# Side-chain choices for a minibinder against a DUF1492 domain-containing protein

The surface this binder covers on its target, a DUF1492 domain-containing protein, is made of two helical stretches and the loop between them. The binder is a 73-residue helical miniprotein.

Target sequence: MPVEQENDKKKEYLWQYRKAERREQNILEEIQELRADKLFPSVSMDGMPKGSGQADLSDFVALMDELIEKLKEERLCKVKLRMEIDGKIKRMDDTDEADLLRMRYLRGMKWEEVMAKTGYCRAQVNRIHGKALEHFEM

Starting binder: ESELERFLKRQRRLLAEYFLEKGLADPGADPKHIRELRELVAKAERISAEEYRRELRRIVREVEEDWRRRAAQ

The two are predicted to dock like this:
């Protein structure tokens, strides 16, 4: 149905911020793992150069530079998405609908947490969510 | 200065500190490179990203060349 397909596209758009945050966290964890030498073994502790991997340090710098640049790009994307999505939510007339979209899609709250914070039952949260998606303009 | 720029500067300092740590663990390391890495760590958050990358890449390249020379002996 056209309405369900449009709501699915709105959910995909709204989830972009949380997905960007997850991508950023994954890159940060990769940087931390590389510094802990999980992927690049240290130089030998006895001071003898190993017979292979002489370019390992330059390769490591290039990889770290690439990850740091990718981290910058993801953070800029995340900030842009937050501002854009929050700005569109602020255009909504209904405060309950706007607050629910912020809790779900920006703060990343599970439905159980949304229910606890609002005091609404699941049926009412579902109803408000459906209306919020219908009224949300991408 | 934005929060993002401060964060990125901190990541660059941490990377320079990583190489300083590796150099200090290498008993054959040239003291010149240890000194240069200490200086880079100290200034990492004050210099531009371009200057930082240029300096770190130069130092690491020289360290690798020195390592090759030692391995050839």
């Amino acid at each position: 149905m056209p309405v369900e397909q449009e709501n699915d596209k709105k959910k995909e758009y709204l989830w972009q911020y949380r997905k960007a945050e997850r991508r950023e966290q994954n890159i940060l964890e990769e940087i931390q793992e590389l510094r802990a030498d999980k992927l690049f073994p240290s130089v030998s502790m006895d001071g003898m150069p190993k017979g292979s991997g002489q370019a390992d340090l330059s390769d490591f710098v290039a990889l770290m530079d690439e990850l740091i640049e990718k981290l910058k790009e993801e953070r800029l994307c995340k900030v842009k998405l937050r501002m854009e999505i929050d700005g569109k939510i602020k255009r909504m007339d209904d405060t309950d609908e706007a607050d629910l979209l912020r809790m779900r899609y920006l703060r990343g709250m599970k439905w159980e947490e949304v229910m606890a914070k609002t005091g609404y039952c699941r049926a009412q949260v579902n109803r408000i969510h459906g209306k919020a998606l219908e009224h949300f303009e991408m | 200065e934005s929060e993002l720029e401060r964060f990125l500067k901190r990541q660059r300092r941490l990377l320079a500190e990583y190489f300083l740590e590796k150099g200090l663990a290498d008993p054959g390391a040239d003291p010149k490179h240890i000194r240069e890495l200490r200086e880079l760590v100290a200034k990492a958050e004050r210099i531009s990203a371009e200057e930082y990358r240029r300096e770190l890449r130069r130092i690491v390249r020289e360290v690798e060349e020195d390592w090759r020379r030692r391995a050839a002996q």

Every statement about binding here was inferred from predicted structures, and nothing was measured. Each trial was compared with the working design, meaning the best variant up to that point. At first that was the starting binder, which could not be placed on the target with confidence.

## The binder's first helix

Trial 1, L15N, left the modelled interaction about as strong as before. It replaced a leucine in the binder's first helix with a polar amide of similar size. Neither version had a reliable pose, so there were no contacts to compare, and the mutation was set aside.

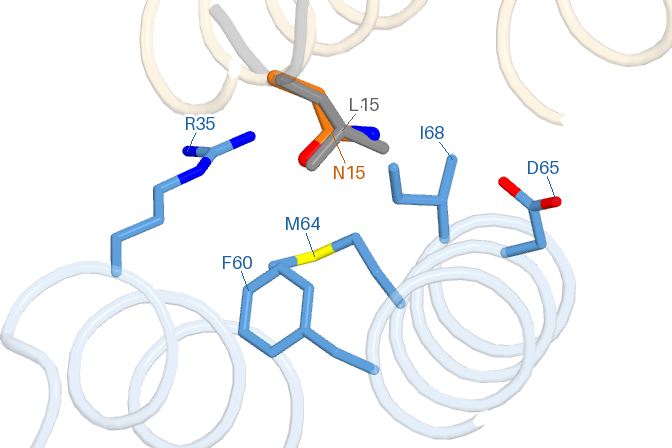
L15N, with the old side chain in gray, the new one in orange, and target Arg35, Phe60, Met64, Asp65 and Ile68 in blue. Dashes in these pictures mark polar contacts in a single prediction; the text goes by what most predictions agree on, which may be fewer bonds.

In trial 2, F7W was predicted to destabilize the complex. Tryptophan is bulkier than phenylalanine, but with the binder's placement still uncertain, no particular clash could be blamed.

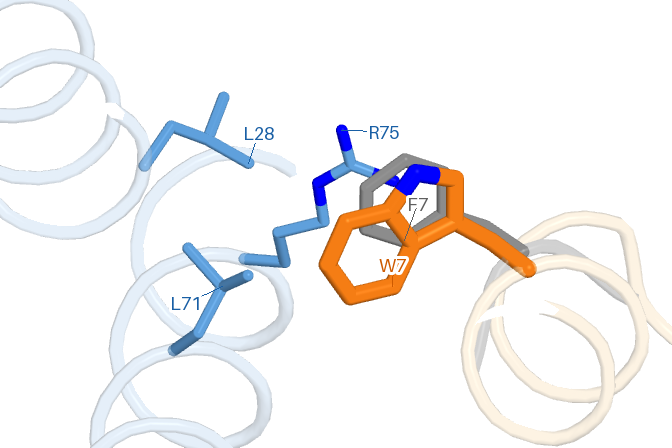
F7W beside target Leu28, Leu71 and Arg75.

With Y18H in trial 3, the modelled interaction got weaker. Histidine offered a smaller, more polar ring than tyrosine. Again there was no dependable pose to explain the result.

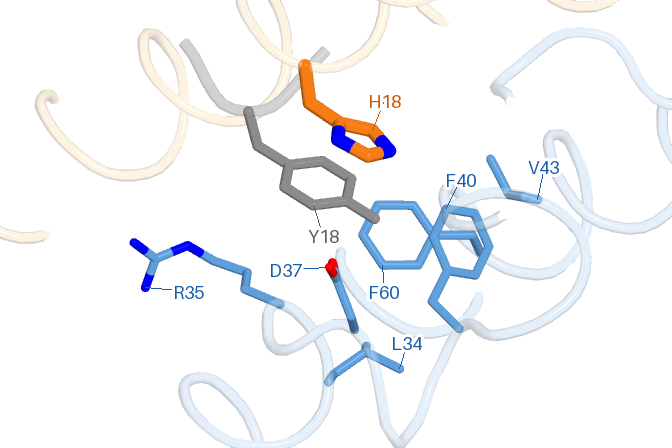
Y18H with target residues including Arg35, Asp37 and Phe60.

Trial 4 made L4F, and the modelled interaction got stronger. The binder now had a well-defined position, with its Phe4 lying against target Leu71, Lys72 and Arg75. Lysine and arginine have long hydrocarbon stems beneath their charges, and together with a leucine these can make a good seat for an aromatic ring. The larger side chain probably anchored this end of the helix. L4F became the working design.

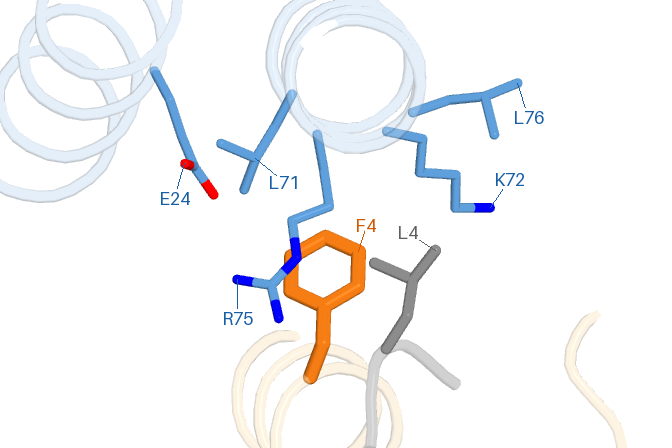
L4F near target Glu24, Leu71, Lys72, Arg75 and Leu76.

## Around target Arg35, Asp65 and Glu69

Y18Q, in trial 5, made little difference to the predicted stability of the complex. Binder Tyr18 had rested on target Arg35 and Phe60 and hydrogen-bonded to Asp37. Glutamine instead bonded to the backbone of Arg35 and touched Arg35 and Phe40. Elsewhere, binder Gln11 gained a backbone hydrogen bond with target Arg35, while binder Phe19 and Arg53 met target Phe40 and Asp65, respectively. Gains and losses seem to have balanced, and Tyr18 stayed.

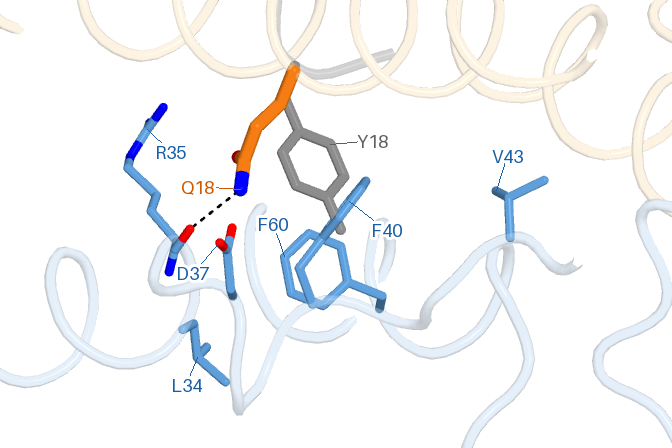
Y18Q with target Arg35, Asp37, Phe40 and Phe60 among the residues drawn.

Trial 6 combined L15N/R53K and was predicted to stabilize the complex greatly. Binder Leu15 had sat against target Phe60 and Met64; asparagine kept the Met64 contact and added a hydrogen bond to Arg35. On the binder's third helix, Arg53 had only grazed target Asp65, whereas Lys53 formed a salt bridge with Glu69. Binder Trp67 also came to rest on target Leu57.

Each of the two helices thus gained a polar partner, which plausibly helped fix the binder's orientation. The credit cannot be divided: L15N alone had been neutral, but in a binder lacking Phe4, and R53K was never tried alone. Both mutations were carried forward.

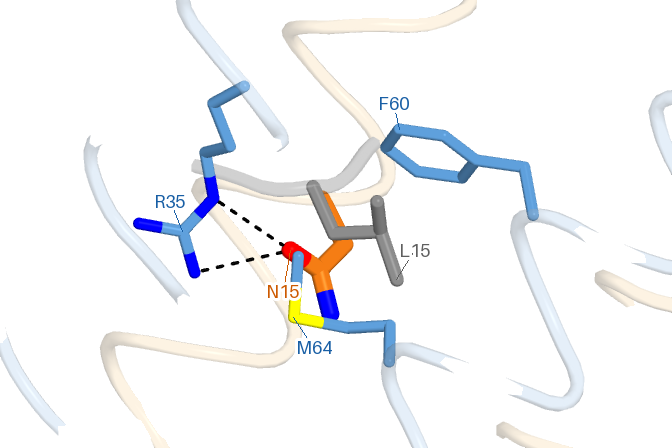
L15N against target Arg35, Phe60 and Met64.

The modelled interaction held steady with R57K in trial 7. Binder Arg57 had formed a salt bridge with target Asp65, and the lysine lay against Val61 instead. Either that bridge contributed little or the new packing made up for it. The working design kept arginine.

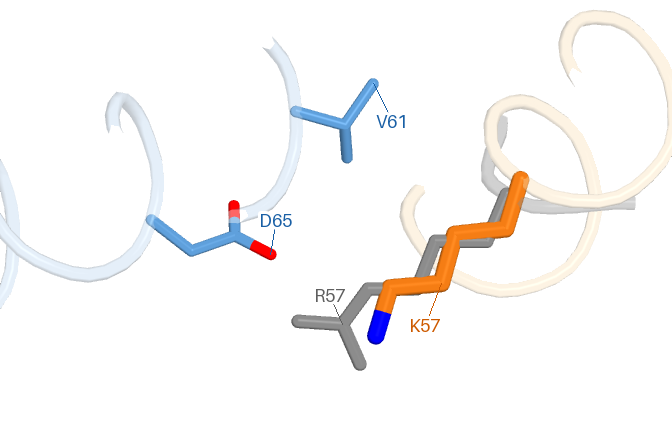
R57K next to target Val61 and Asp65.

Trial 8, L14Y/N15W, weakened the modelled interaction. Binder Tyr14 leaned on target Arg35 just as leucine had. Trp15 spread across target Leu34, Arg35, Phe60 and Met64, but the hydrogen bonds to Arg35 from binder Asn15 and Gln11 both disappeared. Broader packing may have been a poor exchange for those bonds, although the two mutations were not separated.

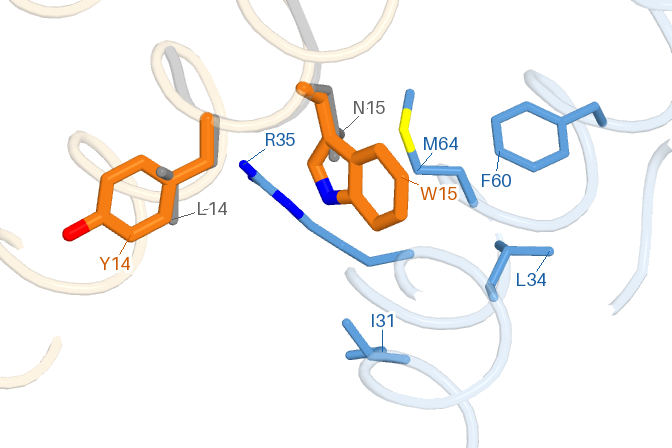
L14Y/N15W with target Ile31, Leu34, Arg35, Phe60 and Met64.

For L8V/K53L in trial 9, the prediction was a severely destabilized complex. Binder Leu8 had touched target Lys72, and Lys53 had paired with target Glu69; the variant could no longer be placed reliably. Valine is shorter than leucine and less suited to a helix, and leucine cannot form a salt bridge, so either mutation could have been responsible.

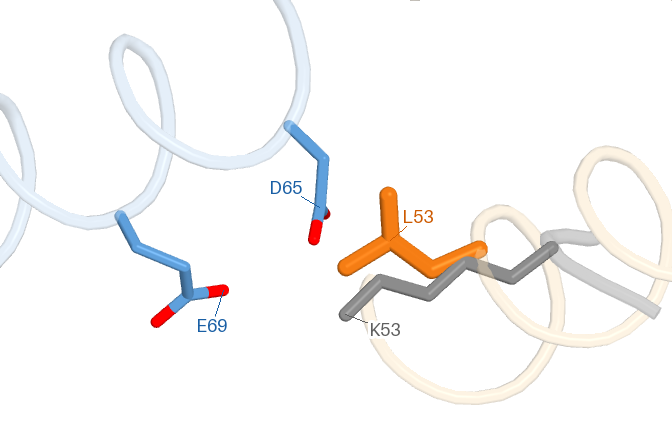
K53L beside target Asp65 and Glu69.

## Around target Leu57 and the adjoining loop

Trial 10 introduced Y18A/E64A, and the modelled interaction got much weaker. Binder Ala18 still reached target Arg35 but lost the tyrosine's contacts with Asp37 and Phe60. Binder Glu64 had hydrogen-bonded to the backbone of target Leu57 and Ser58 and to the Ser58 side chain, whereas alanine only brushed Leu57. A carboxylate suits such a site near the start of a helix, where backbone NH groups often lack partners.

The binder also shifted. Its Phe19 left target Leu57 and Val61, its Lys22 lost a salt bridge to Asp37, and both moved onto Phe40, while its Trp67 met target Pro41. Trimming two side chains at once probably removed too much of what held the pose.

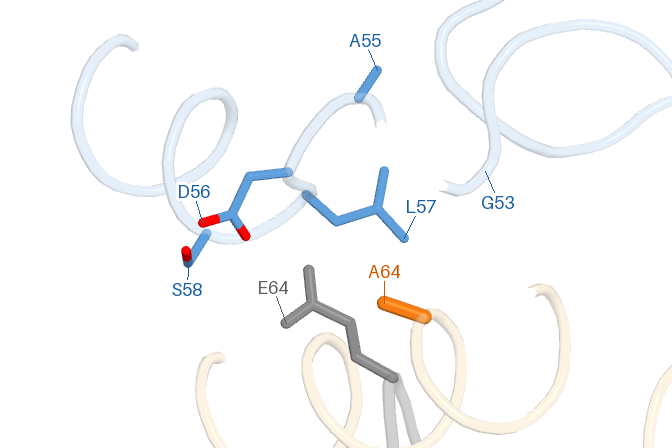
E64A with target Gly53, Ala55, Asp56, Leu57 and Ser58.

E64Y/W67I, in trial 11, was predicted to destabilize the complex sharply, and no trustworthy pose remained. The pair removed the binder's Glu64 carboxylate along with Trp67, which had lain against target Ser44, Met45 and Leu57 and hydrogen-bonded to the Met45 backbone. Both variants lacking Glu64 fared badly, which suggests that it mattered, but each carried a second mutation.

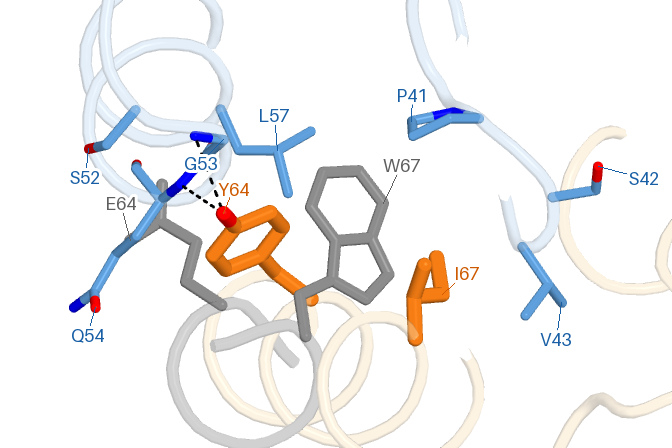
E64Y/W67I among target residues including Pro41, Ser52, Gln54 and Leu57.

In trial 12, V63W made the modelled interaction weaker. Valine and tryptophan both touched target Leu57, so the contacts did not explain the difference. The large ring may simply have been harder to accommodate.

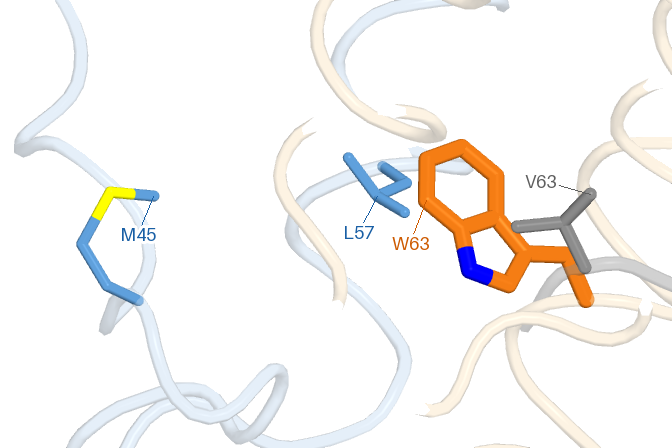
V63W near target Met45 and Leu57.

## Target Phe60 and the ends of the interface

Trial 13 paired F4D/F19W, and the modelled interaction became far weaker. The binder lost its defined position. Aspartate put a short, charged group where binder Phe4 had covered target Leu71, Lys72 and Arg75, and tryptophan added bulk where Phe19 had met target Leu57, Phe60 and Val61. Lost packing at one site and crowding at the other were both plausible causes.

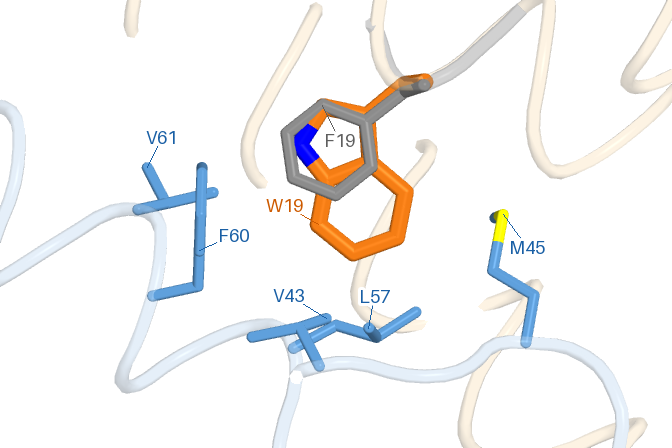
F19W, with the variant laid onto the earlier design's pose, beside target Val43, Met45, Leu57, Phe60 and Val61.

Trial 14, F19V, was predicted to stabilize the complex. Valine kept only the contact with target Phe60, but other side chains rearranged. Binder Asn15 reached target Phe60, Lys22 reached target Leu57, and Val60 traded target Val61 for Ser58, while binder Trp67 came off Leu57. The smaller side chain may have let the surrounding residues seat better, a reminder that a residue's own contacts are an incomplete guide to its value. F19V joined the working design.

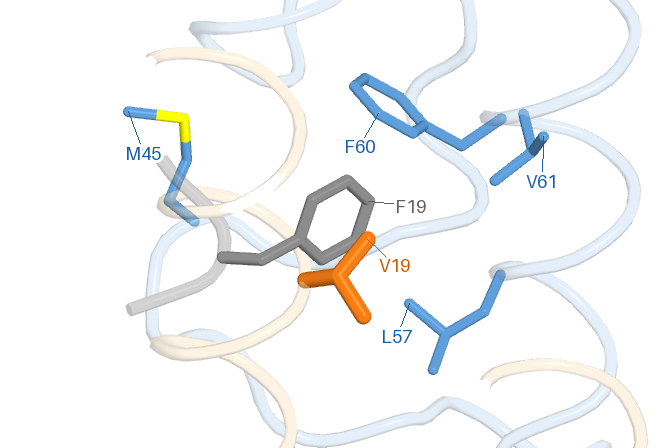
F19V with target Met45, Leu57, Phe60 and Val61.

Predicted stability was essentially unchanged by L14E/N15S in trial 15. Binder Glu14 stayed against target Arg35 and added a salt bridge to it. Ser15 preserved the hydrogen bond to target Arg35 and the contact with Phe60 but not with Met64, and binder Gln11 gained a backbone hydrogen bond with Arg35. Salt bridges often yield little because both charges must shed water, which may apply here. Neither mutation was kept.

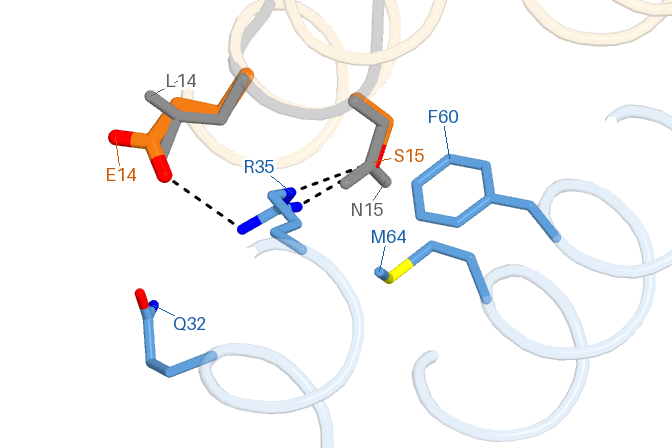
L14E/N15S near target Gln32, Arg35, Phe60 and Met64.

With F4P/K22L in trial 16, the modelled interaction got much weaker, and the binder's placement became uncertain. Proline removed the ring at binder position 4 and can disturb a helix. Leucine could not reproduce the salt bridge from binder Lys22 to target Asp37. Their separate effects were not resolved.

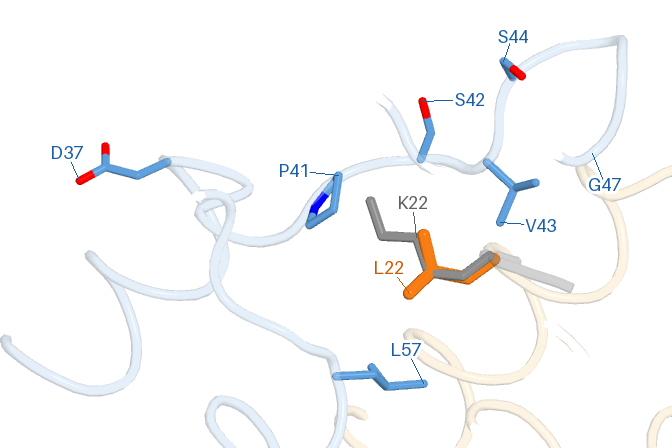
K22L with target residues including Asp37, Pro41, Val43 and Leu57.

Trial 17 tested Y18L/L56K, which was predicted to destabilize the complex. Binder Leu18 still touched target Arg35 and Phe60 but gave up Asp37. Lys56 retained the leucine's contact with target Val61 and added a salt bridge to Asp65. The pose moved, taking binder Phe7 off target Leu71 and binder Asn15 and Val19 off Phe60. New contacts from binder Gln11, Lys22 and Trp67 apparently did not compensate.

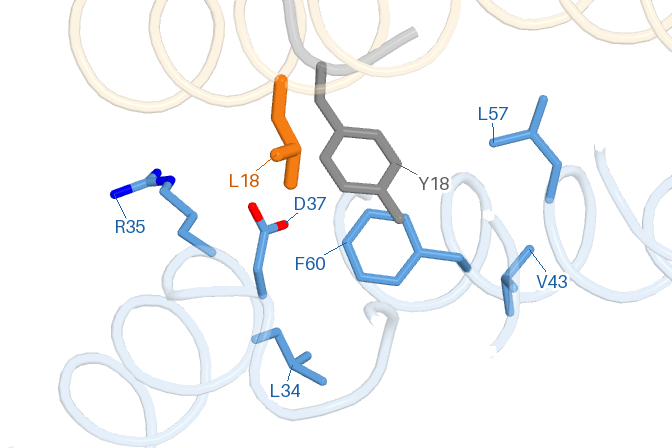
Y18L amid target residues including Arg35, Asp37, Leu57 and Phe60.

F4E/W67T, in trial 18, gave a weaker modelled interaction. Binder Glu4 made only glancing contact with target Arg75, and Thr67 found no consistent partner where tryptophan had rested on target Ser52 and Gln54. The salt bridge between binder Lys53 and target Glu69 was lost too. Removing a ring from each end of the interface probably loosened the whole arrangement.

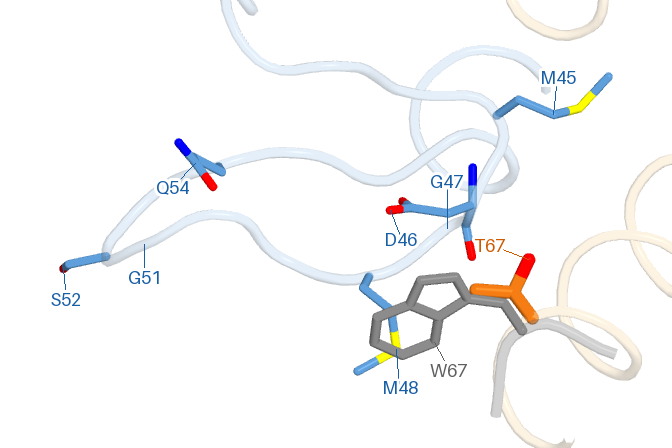
W67T beside target residues including Met45, Met48, Ser52 and Gln54.

## The interface as a whole

The best design overall carried L4F/L15N/F19V/R53K. Its modelled interaction was far stronger than that of the starting binder, and its interface was predicted with confidence.

Final binder: ESEFERFLKRQRRLNAEYVLEKGLADPGADPKHIRELRELVAKAERISAEEYKRELRRIVREVEEDWRRRAAQ

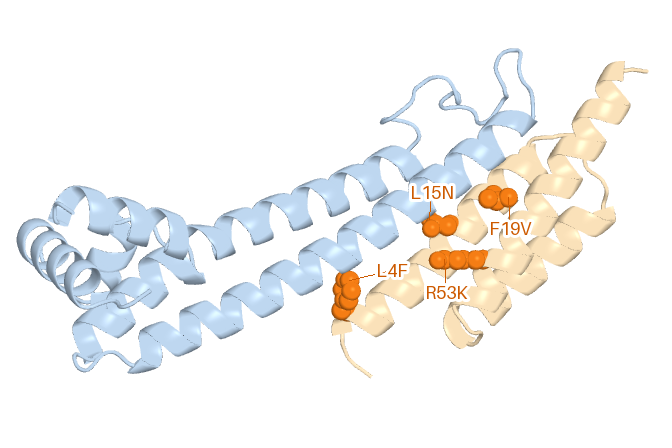
The whole final complex, with the target in pale blue, the binder in pale orange, and side chains that differ from the start as orange spheres.

On the binder's first helix, the predictions favored phenylalanine at position 4, against target Leu71, Lys72 and Arg75, and a compact valine at position 19, against target Phe60. These preferences had the cleanest support, since each came from a single mutation. Around target Arg35 and Asp37, the favored designs offered polar partners: binder Gln11, a small hydrogen-bonding residue at 15, tyrosine at 18 and lysine at 22. Glutamine matched tyrosine at 18 in an earlier background.

On the third helix, the favored arrangement paired binder Lys53 with target Glu69, bonded Glu64 to target Ser58, and laid Trp67 against target Ser52 and Gln54, although the evidence for all three came from double mutations. Between them, binder Leu56, Val60 and Val63 supplied modest aliphatic packing, and position 57 accepted either arginine or lysine.

The predictions argued against tryptophan at binder positions 7 and 63, and less directly at 15 and 19. They also disfavored histidine at 18 and the pairs that put an acid or proline at 4, alanine or leucine at 18, or leucine in place of Lys22 or Lys53. Overall, they favored an aromatic ring at each end of the interface, with compact hydrophobic side chains and well-matched polar groups in between.